Designing a minibinder against a Knr4/Smi1-like domain

How does a helical binder hold on to a surface made largely of loops? The site considered here, on a Knr4/Smi1-like domain-containing protein from Pseudomonadota, mixes glycine, proline and aromatic rings with acidic side chains and exposed backbone. Covering nonpolar atoms is generally favorable, but a polar group that loses its water needs a new partner.

Target sequence: MNIFQCISSLAPSWHVRTGASESVLRGIESKVGLALPADYKEFMKWSDGGEGKIKSVYLSMWPSIQILELNDSYKINSYLGGEVLAIGSDGGPICFLLDYRFSKEPRFSCVNFGDLDPEEIKEIAPSFEAAIELAILGKIVGDDL

Starting binder, 77 residues: SVLRREMYRIIYKKHLKKELKKEFFKYLKKFFFENEGLPLKEFLEKFIEFLEKHKEFLVTLPEDAKKELKEFYKEVQ

The two are predicted to dock like this:
Amino acid sequence: MNIFQCISSLAPSWHVRTGASESVLRGIESKVGLALPADYKEFMKWSDGGEGKIKSVYLSMWPSIQILELNDSYKINSYLGGEVLAIGSDGGPICFLLDYRFSKEPRFSCVNFGDLDPEEIKEIAPSFEAAIELAILGKIVGDDL
Amino acid sequence: SVLRREMYRIIYKKHLKKELKKEFFKYLKKFFFENEGLPLKEFLEKFIEFLEKHKEFLVTLPEDAKKELKEFYKEVQ
Repeated sequence: MNIFQCISSLAPSWHVRTGASESVLRGIESKVGLALPADYKEFMKWSDGGEGKIKSVYLSMWPSIQILELNDSYKINSYLGGEVLAIGSDGGPICFLLDYRFSKEPRFSCVNFGDLDPEEIKEIAPSFEAAIELAILGKIVGDDL
Repeated sequence: SVLRREMYRIIYKKHLKKELKKEFFKYLKKFFFENEGLPLKEFLEKFIEFLEKHKEFLVTLPEDAKKELKEFYKEVQ
């Protein structure tokens, strides 16, 4: 599925927020020095973060105004390096990352908040929209993360 | 809820049995879901209760975990 099909499937289960502006998203890119992928930007323009239970996983995506603050407060760059950006959680111990360590097009990965170590990062999907599709299909099981 | 996850990190680092991590995380997810919205002091009190209810997951005594969490709480006030 593309991101627009993912959004259509997700919407009934999602606690939607007013969408983020393009300029706010570009402001994040400028400050972190990483290009946000187009699929994530389309999601954020539809809903500026939000949350929902998606089959077998709970997703909590942080609003744009909190992204930089939370990455700083969790010391993400100190622990994991400057080639990841934390964008949300599972509502519990799992942090979701845009993972740029291997490509300018980031993977969707996760790491446990209790063990912020690059070796503990797990890839979930090759892209944000692929991760959302896997969640919709019930292929991401929160208890297994 | 940075501070609430820092309390969890304190438990993970020193107080959690390594072999029981996966099972503990199932209970921890429920705990966060139900309690993350509480004020920090109330969250601490609930988290201490949670750890005592689930003390089989701890490699240390519950009172040692409780002491470290309370010290952290005092430090961040």

All structures and effects on binding described here come from computation, not experiment. Each step mutates the parent, meaning the best binder so far, and is judged against it.

Problem 1. Binder Tyr12, in helix 1, lies against target Gly114 and Asp115 and hydrogen-bonds to the aspartate. What does Y12N do?

Solution. It is predicted to bind far worse, and no reliable pose emerges. Asparagine can form hydrogen bonds, but is probably too short to replace the ring and its hydroxyl.

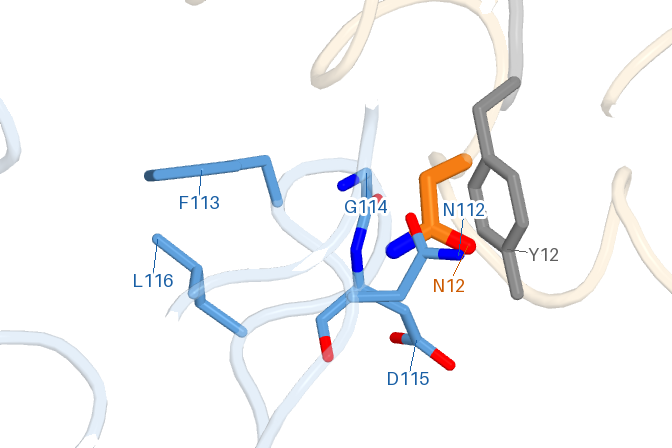
Y12N laid onto the parent's pose, with the old side chain gray, the new one orange and target residues Asn112 to Leu116 blue. Here and below, any dashes link polar atoms that lie close in one sampled model; a bond that most other predictions lack is treated as absent in the text.

Problem 2. Binder Val2 rests on Ser73 and Tyr74 in a target helix. How does V2I fare?

Solution. The variant ranks lower. Its placement is uncertain, though one reading is that there is little room for an extra carbon.

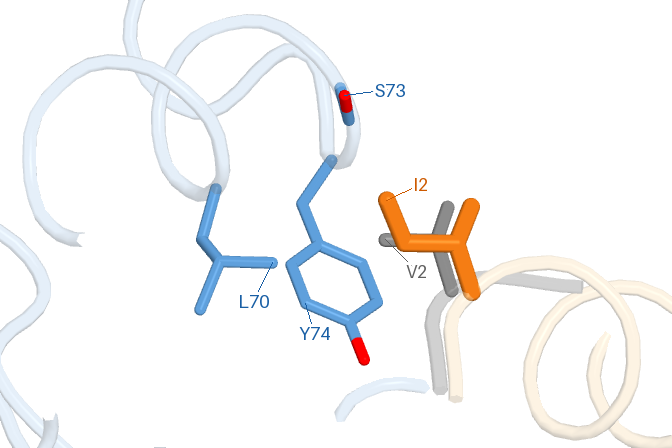
V2I beside target Leu70, Ser73 and Tyr74.

Problem 3. V2Y offers the same target pair, Ser73 and Tyr74, an aromatic ring in place of valine. How does it compare?

Solution. It is inferior by the score and has no dependable pose. Both larger replacements lose to valine, which suggests a preference for a compact side chain.

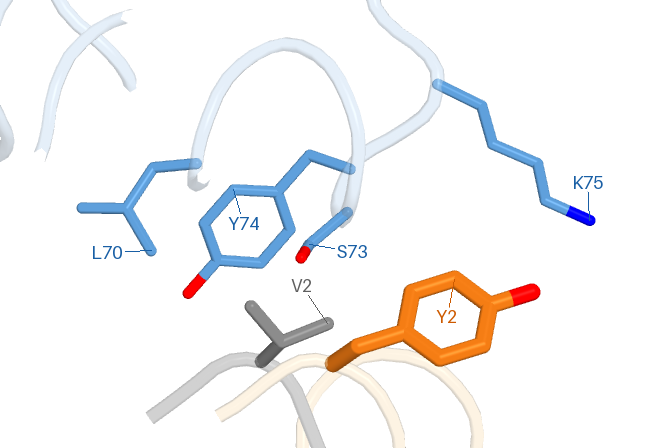
V2Y with target Leu70, Ser73, Tyr74 and Lys75.

Problem 4. Binder Ser1 only grazes target Tyr74. Binder Arg5 lies against target Tyr74 and Phe113 and hydrogen-bonds to Tyr74, Ser89 and the Gly92 backbone. What follows from S1M/R5Y?

Solution. The pair is predicted to weaken binding, and the new contacts cannot be assigned. Tyrosine may fit too poorly to repay the loss of arginine's hydrogen bonds, but the methionine could also be responsible.

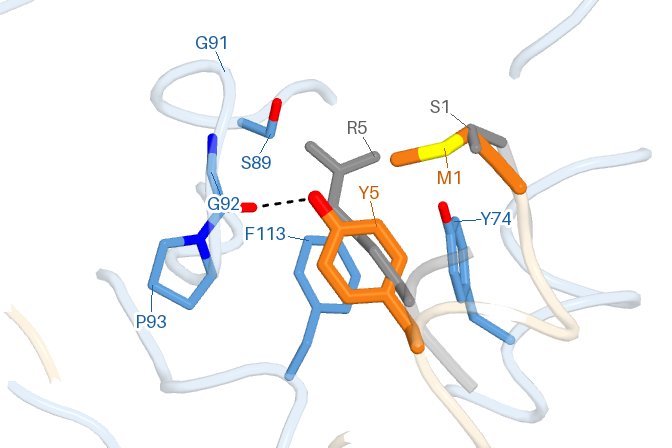
S1M/R5Y near target Tyr74, Ser89, Gly92 and Phe113.

Problem 5. Binder Phe32, in helix 2, covers target Gly92. What is the effect of F32E?

Solution. The mutation is predicted to be damaging, with no trustworthy pose to inspect. Glycine leaves flat backbone exposed, which plausibly suits a ring better than a carboxylate that prefers water.

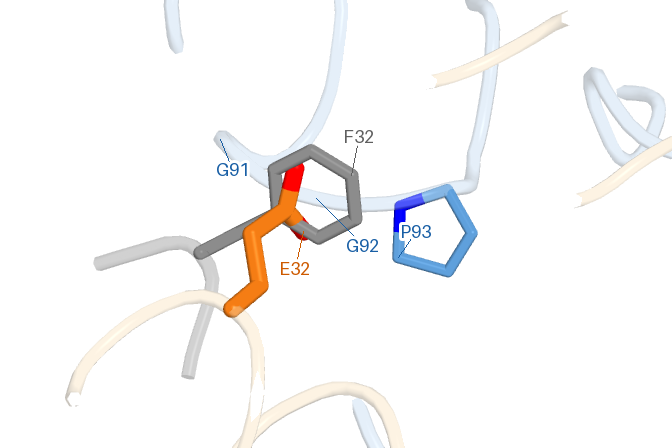
F32E next to target Gly91, Gly92 and Pro93.

Problem 6. R5F/F32Y replaces the arginine bonded to target Tyr74, Ser89 and Gly92, and adds a hydroxyl to the ring over Gly92. Where does it rank?

Solution. It ranks far higher and becomes the parent. Binder Phe5 sits against target Tyr74, Pro93 and Phe113, while binder Tyr32 covers Gly92 and Pro93. Elsewhere in the binder, Tyr12 gains a hydrogen bond to target Asn112, Lys29 gains one to the Asp143 backbone, Phe33 reaches Gly91, and Tyr8 lets go of Pro93 and Asn112. A wholly nonpolar ring at position 5 may suit this cluster of target rings better than arginine or the tyrosine of step 4, but neither mutation is tested alone, so the gain belongs to the pair.

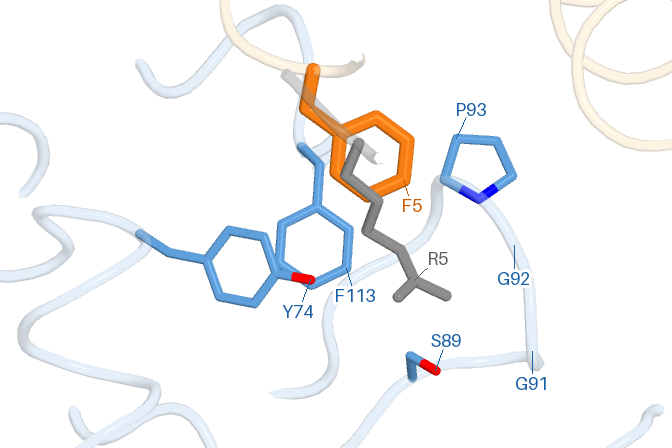
R5F among target Tyr74, Ser89, Pro93 and Phe113.

Problem 7. Binder Lys29 runs along target Pro93 and hydrogen-bonds to the backbone of Gly142 and Asp143. What happens with K29L?

Solution. Predicted binding is much worse, and the pose is unresolved. Leucine keeps hydrocarbon for the proline but has nothing to donate to backbone carbonyls, a likely source of the loss.

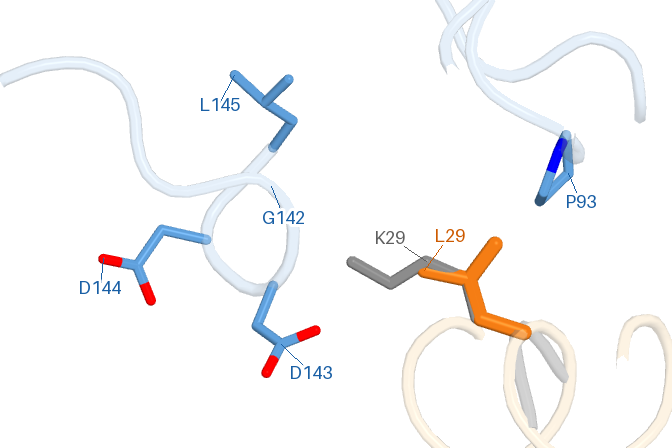
K29L laid onto the parent's pose, with target Pro93 and Gly142 to Leu145.

Problem 8. Binder Glu6 forms a salt bridge with target Lys75. How does E6R affect the design?

Solution. It is predicted to weaken binding greatly. Binder Arg6 brings positive charge close to target Lys75, and binder Arg9 loses its hydrogen bond to the target's Phe113 backbone. Trading attraction for repulsion probably explains much of the drop.

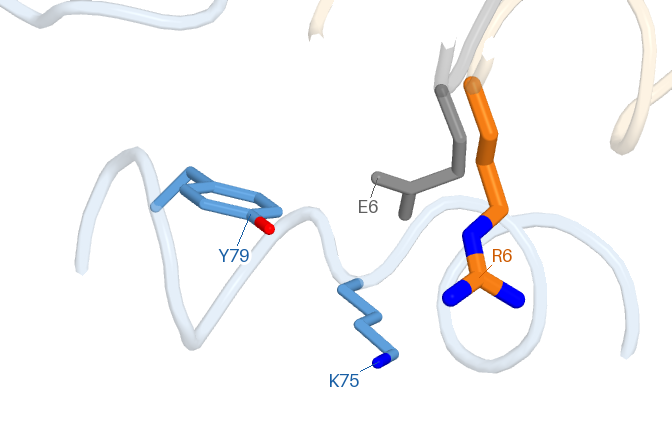
E6R with target Lys75 and Tyr79.

Problem 9. Binder Phe25 contacts target Pro93, Ile94 and Asn112, while binder Lys29 bonds to the target backbone at Gly142 and Asp143. What comes of F25H/K29Y?

Solution. By the score, this variant is far inferior. Binder His25 only brushes target Asn112 and Asp115, and binder Tyr29 meets Pro93 and Gly142 without the backbone hydrogen bonds. The bond from binder Tyr12 to target Asn112 also goes. Lost nonpolar contact and lost hydrogen bonds may both contribute.

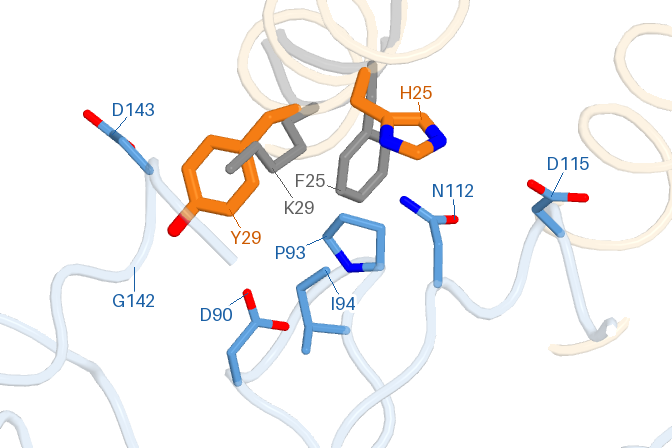
F25H/K29Y near target Pro93, Ile94, Asn112, Gly142 and Asp143.

Problem 10. F25Q/F33L changes the ring on target Pro93, Ile94 and Asn112 together with binder Phe33, which spans target Gly91, Gly92 and Pro93. What is the result?

Solution. The design is predicted to bind far worse. Both new side chains make only glancing contact. Binder Lys29 gains salt bridges to target Asp90 and Asp143 but loses its bond to the Asp143 backbone, and binder Tyr12 loses its bond to Asn112. The added charge pairs apparently cannot make up for the missing rings.

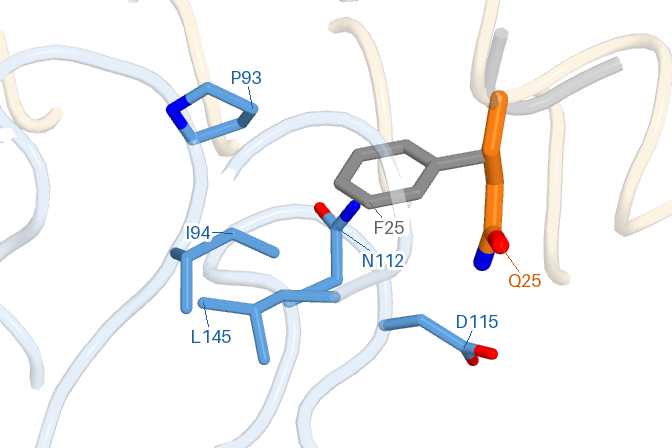
F25Q beside target Pro93, Ile94, Asn112 and Asp115.

Problem 11. In the current parent, binder Tyr12 hydrogen-bonds to target Asn112 and rests on Gly114 and Asp115. How does Y12L compare?

Solution. It ranks far lower. Leucine still meets target Gly114 and Asp115 but cannot make the hydrogen bond. Binder Phe25 leaves target Pro93 and Ile94, and binder Arg9 loses its bond to the Phe113 backbone, although binder Lys29 gains a salt bridge to Asp90. Tyrosine may therefore help seat both helices.

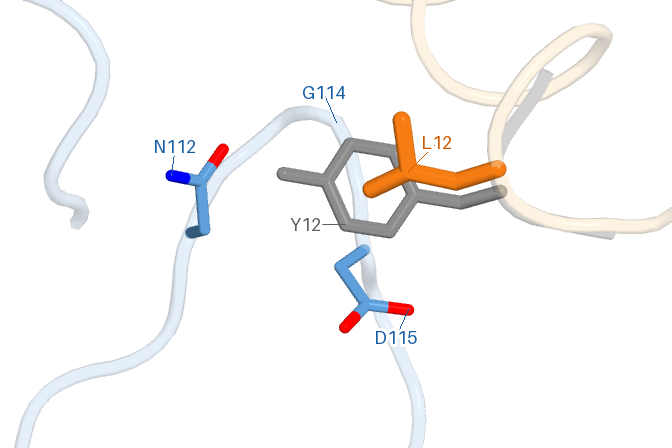
Y12L with target Asn112, Gly114 and Asp115.

Problem 12. Y12H/F25V alters the tyrosine on target Gly114 and Asp115 and the phenylalanine on Pro93 and Ile94, both of which also reach Asn112. What is expected?

Solution. The combination is predicted to be severely damaging and yields no convincing pose. Both replacements are shorter and may fail to reach their partners, though their effects cannot be separated.

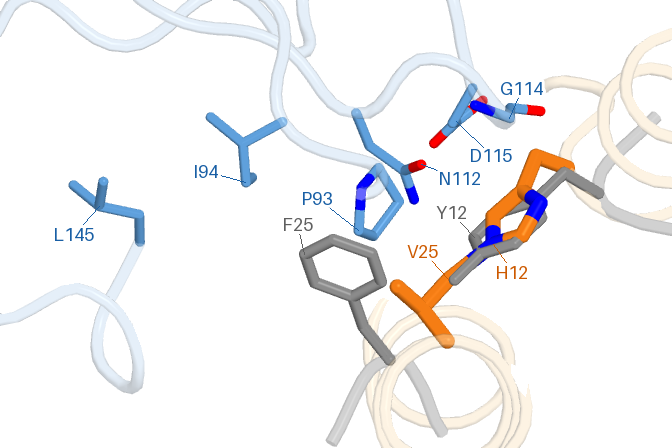
Y12H/F25V laid onto the parent's pose, with target Pro93, Ile94, Asn112, Gly114 and Asp115.

Problem 13. Binder Phe33 lies across the target loop from Gly91 to Pro93. What does F33Q do?

Solution. A large weakening of binding is predicted. The variant cannot be placed with confidence, but a flexible polar amide is presumably a poor substitute for a flat ring over glycine and proline.

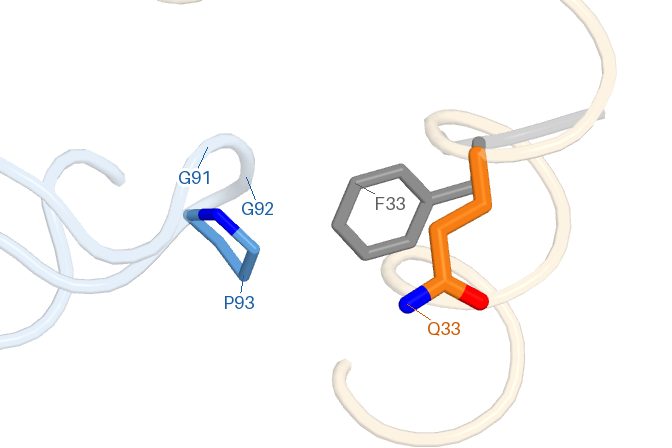
F33Q at target Gly91, Gly92 and Pro93.

Problem 14. Binder Tyr8 now makes only faint contact with target Gly114. Y8F removes its hydroxyl. How does the design respond?

Solution. The mutation is predicted to be advantageous and is carried forward in the new parent. Binder Phe8 touches target Gly114 just as lightly, so the contacts do not explain the gain.

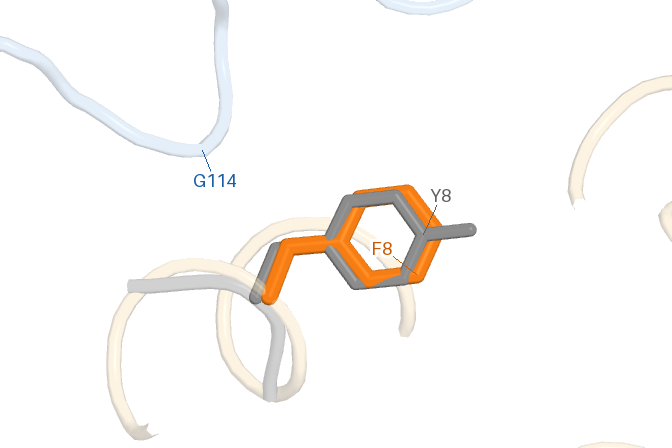
Y8F near target Gly114.

Problem 15. Binder Phe25 sits on target Pro93, Ile94 and Asn112, and Glu36, in a binder loop, skims target Gly91. Where does F25P/E36G rank?

Solution. It ranks far lower than the parent. Binder Pro25 scarcely reaches target Asn112, and Gly36 has no lasting contact. Binder Phe5 slips off target Gly92, binder Phe33 leaves Pro93, and binder Lys29 loses its bond to the Asp143 backbone. Proline removes the aromatic ring and may distort helix 2, although the glycine could share the blame.

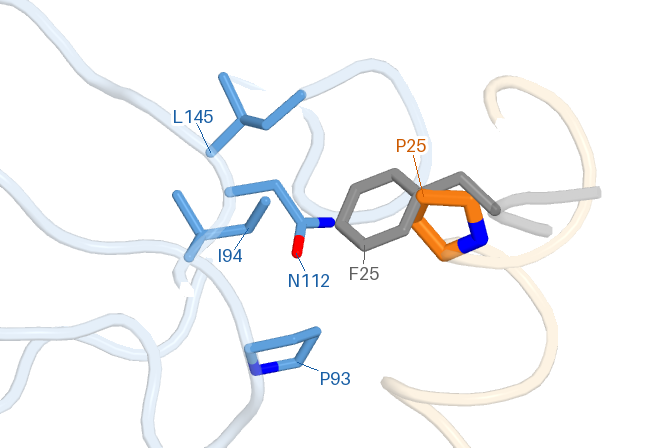
F25P with target Pro93, Ile94, Asn112 and Leu145.

Problem 16. In this parent, binder Glu6 lightly touches target Lys75 and Tyr79, and binder Phe33 covers Gly91 to Pro93. What is the effect of E6L/F33L?

Solution. The variant is predicted to bind much worse. Binder Leu6 finds no steady partner, and Leu33 only grazes target Gly91 and Gly92. Binder Tyr32 leaves target Pro93, and binder Lys29 loses its bonds to the backbone of Asp143 and Leu145. As in steps 10 and 13, losing the ring at position 33 seems costly, though E6L may contribute.

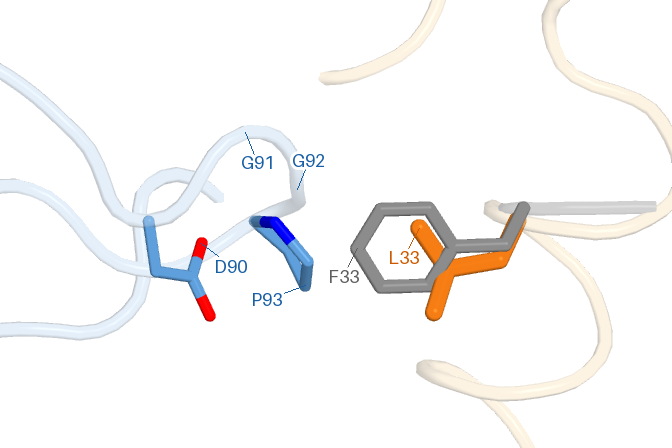
F33L alongside target Asp90 to Pro93.

Problem 17. Binder Glu68, in helix 4, has no persistent contact with the target. What happens with E68D?

Solution. It is predicted to be tolerated, ranking about level with the parent, which is kept. Binder Asp68 also stays clear of the target, and keeping the same charge away from the interface probably changes little.

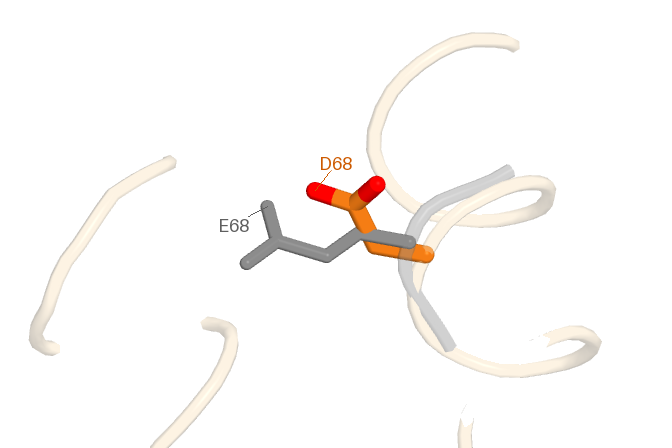
E68D, with no target residue close enough to be drawn.

The best design overall is the variant from step 14, which carries R5F/Y8F/F32Y. It ranks far higher than the start, and its interface is modelled with confidence.

Final sequence: SVLRFEMFRIIYKKHLKKELKKEFFKYLKKFYFENEGLPLKEFLEKFIEFLEKHKEFLVTLPEDAKKELKEFYKEVQ

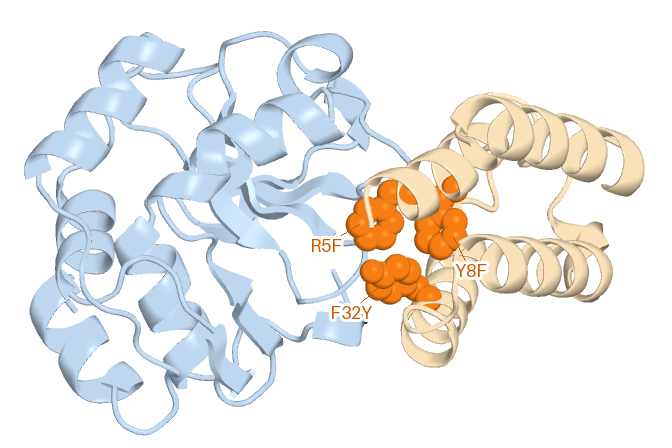
The whole final complex, with the target pale blue, the binder pale orange and the side chains changed by R5F/Y8F/F32Y as orange spheres.

The predictions favor a binder that surrounds target Pro93 with aromatic rings. Binder Phe5 also meets target Tyr74 and Phe113, binder Phe25 extends to Ile94 and Asn112, and binder Tyr32 and Phe33 cover the neighboring glycine backbone. The support for Phe5 and Tyr32 is joint, and Phe25 is only ever replaced alongside another residue. Phenylalanine is preferred to tyrosine at binder position 8, for no evident reason.

Around these rings, the predictions favor polar groups with long reach: binder Tyr12 bonding to target Asn112, and binder Lys29 bonding to the target backbone at Gly142, Asp143 and Leu145. The final model also has binder Arg9 hydrogen-bonded to target Tyr79 and binder Lys21 paired with target Asp115 and Glu120, although no step tests either. At the edge, binder position 2 does best with compact valine, and position 6 with glutamate near target Lys75.

The changes to avoid, by these predictions, are extra bulk at binder position 2, positive charge at 6, shorter side chains at 12, loss of the lysine at 29, a carboxylate at 32, and smaller or more polar replacements for the rings at 25 and 33.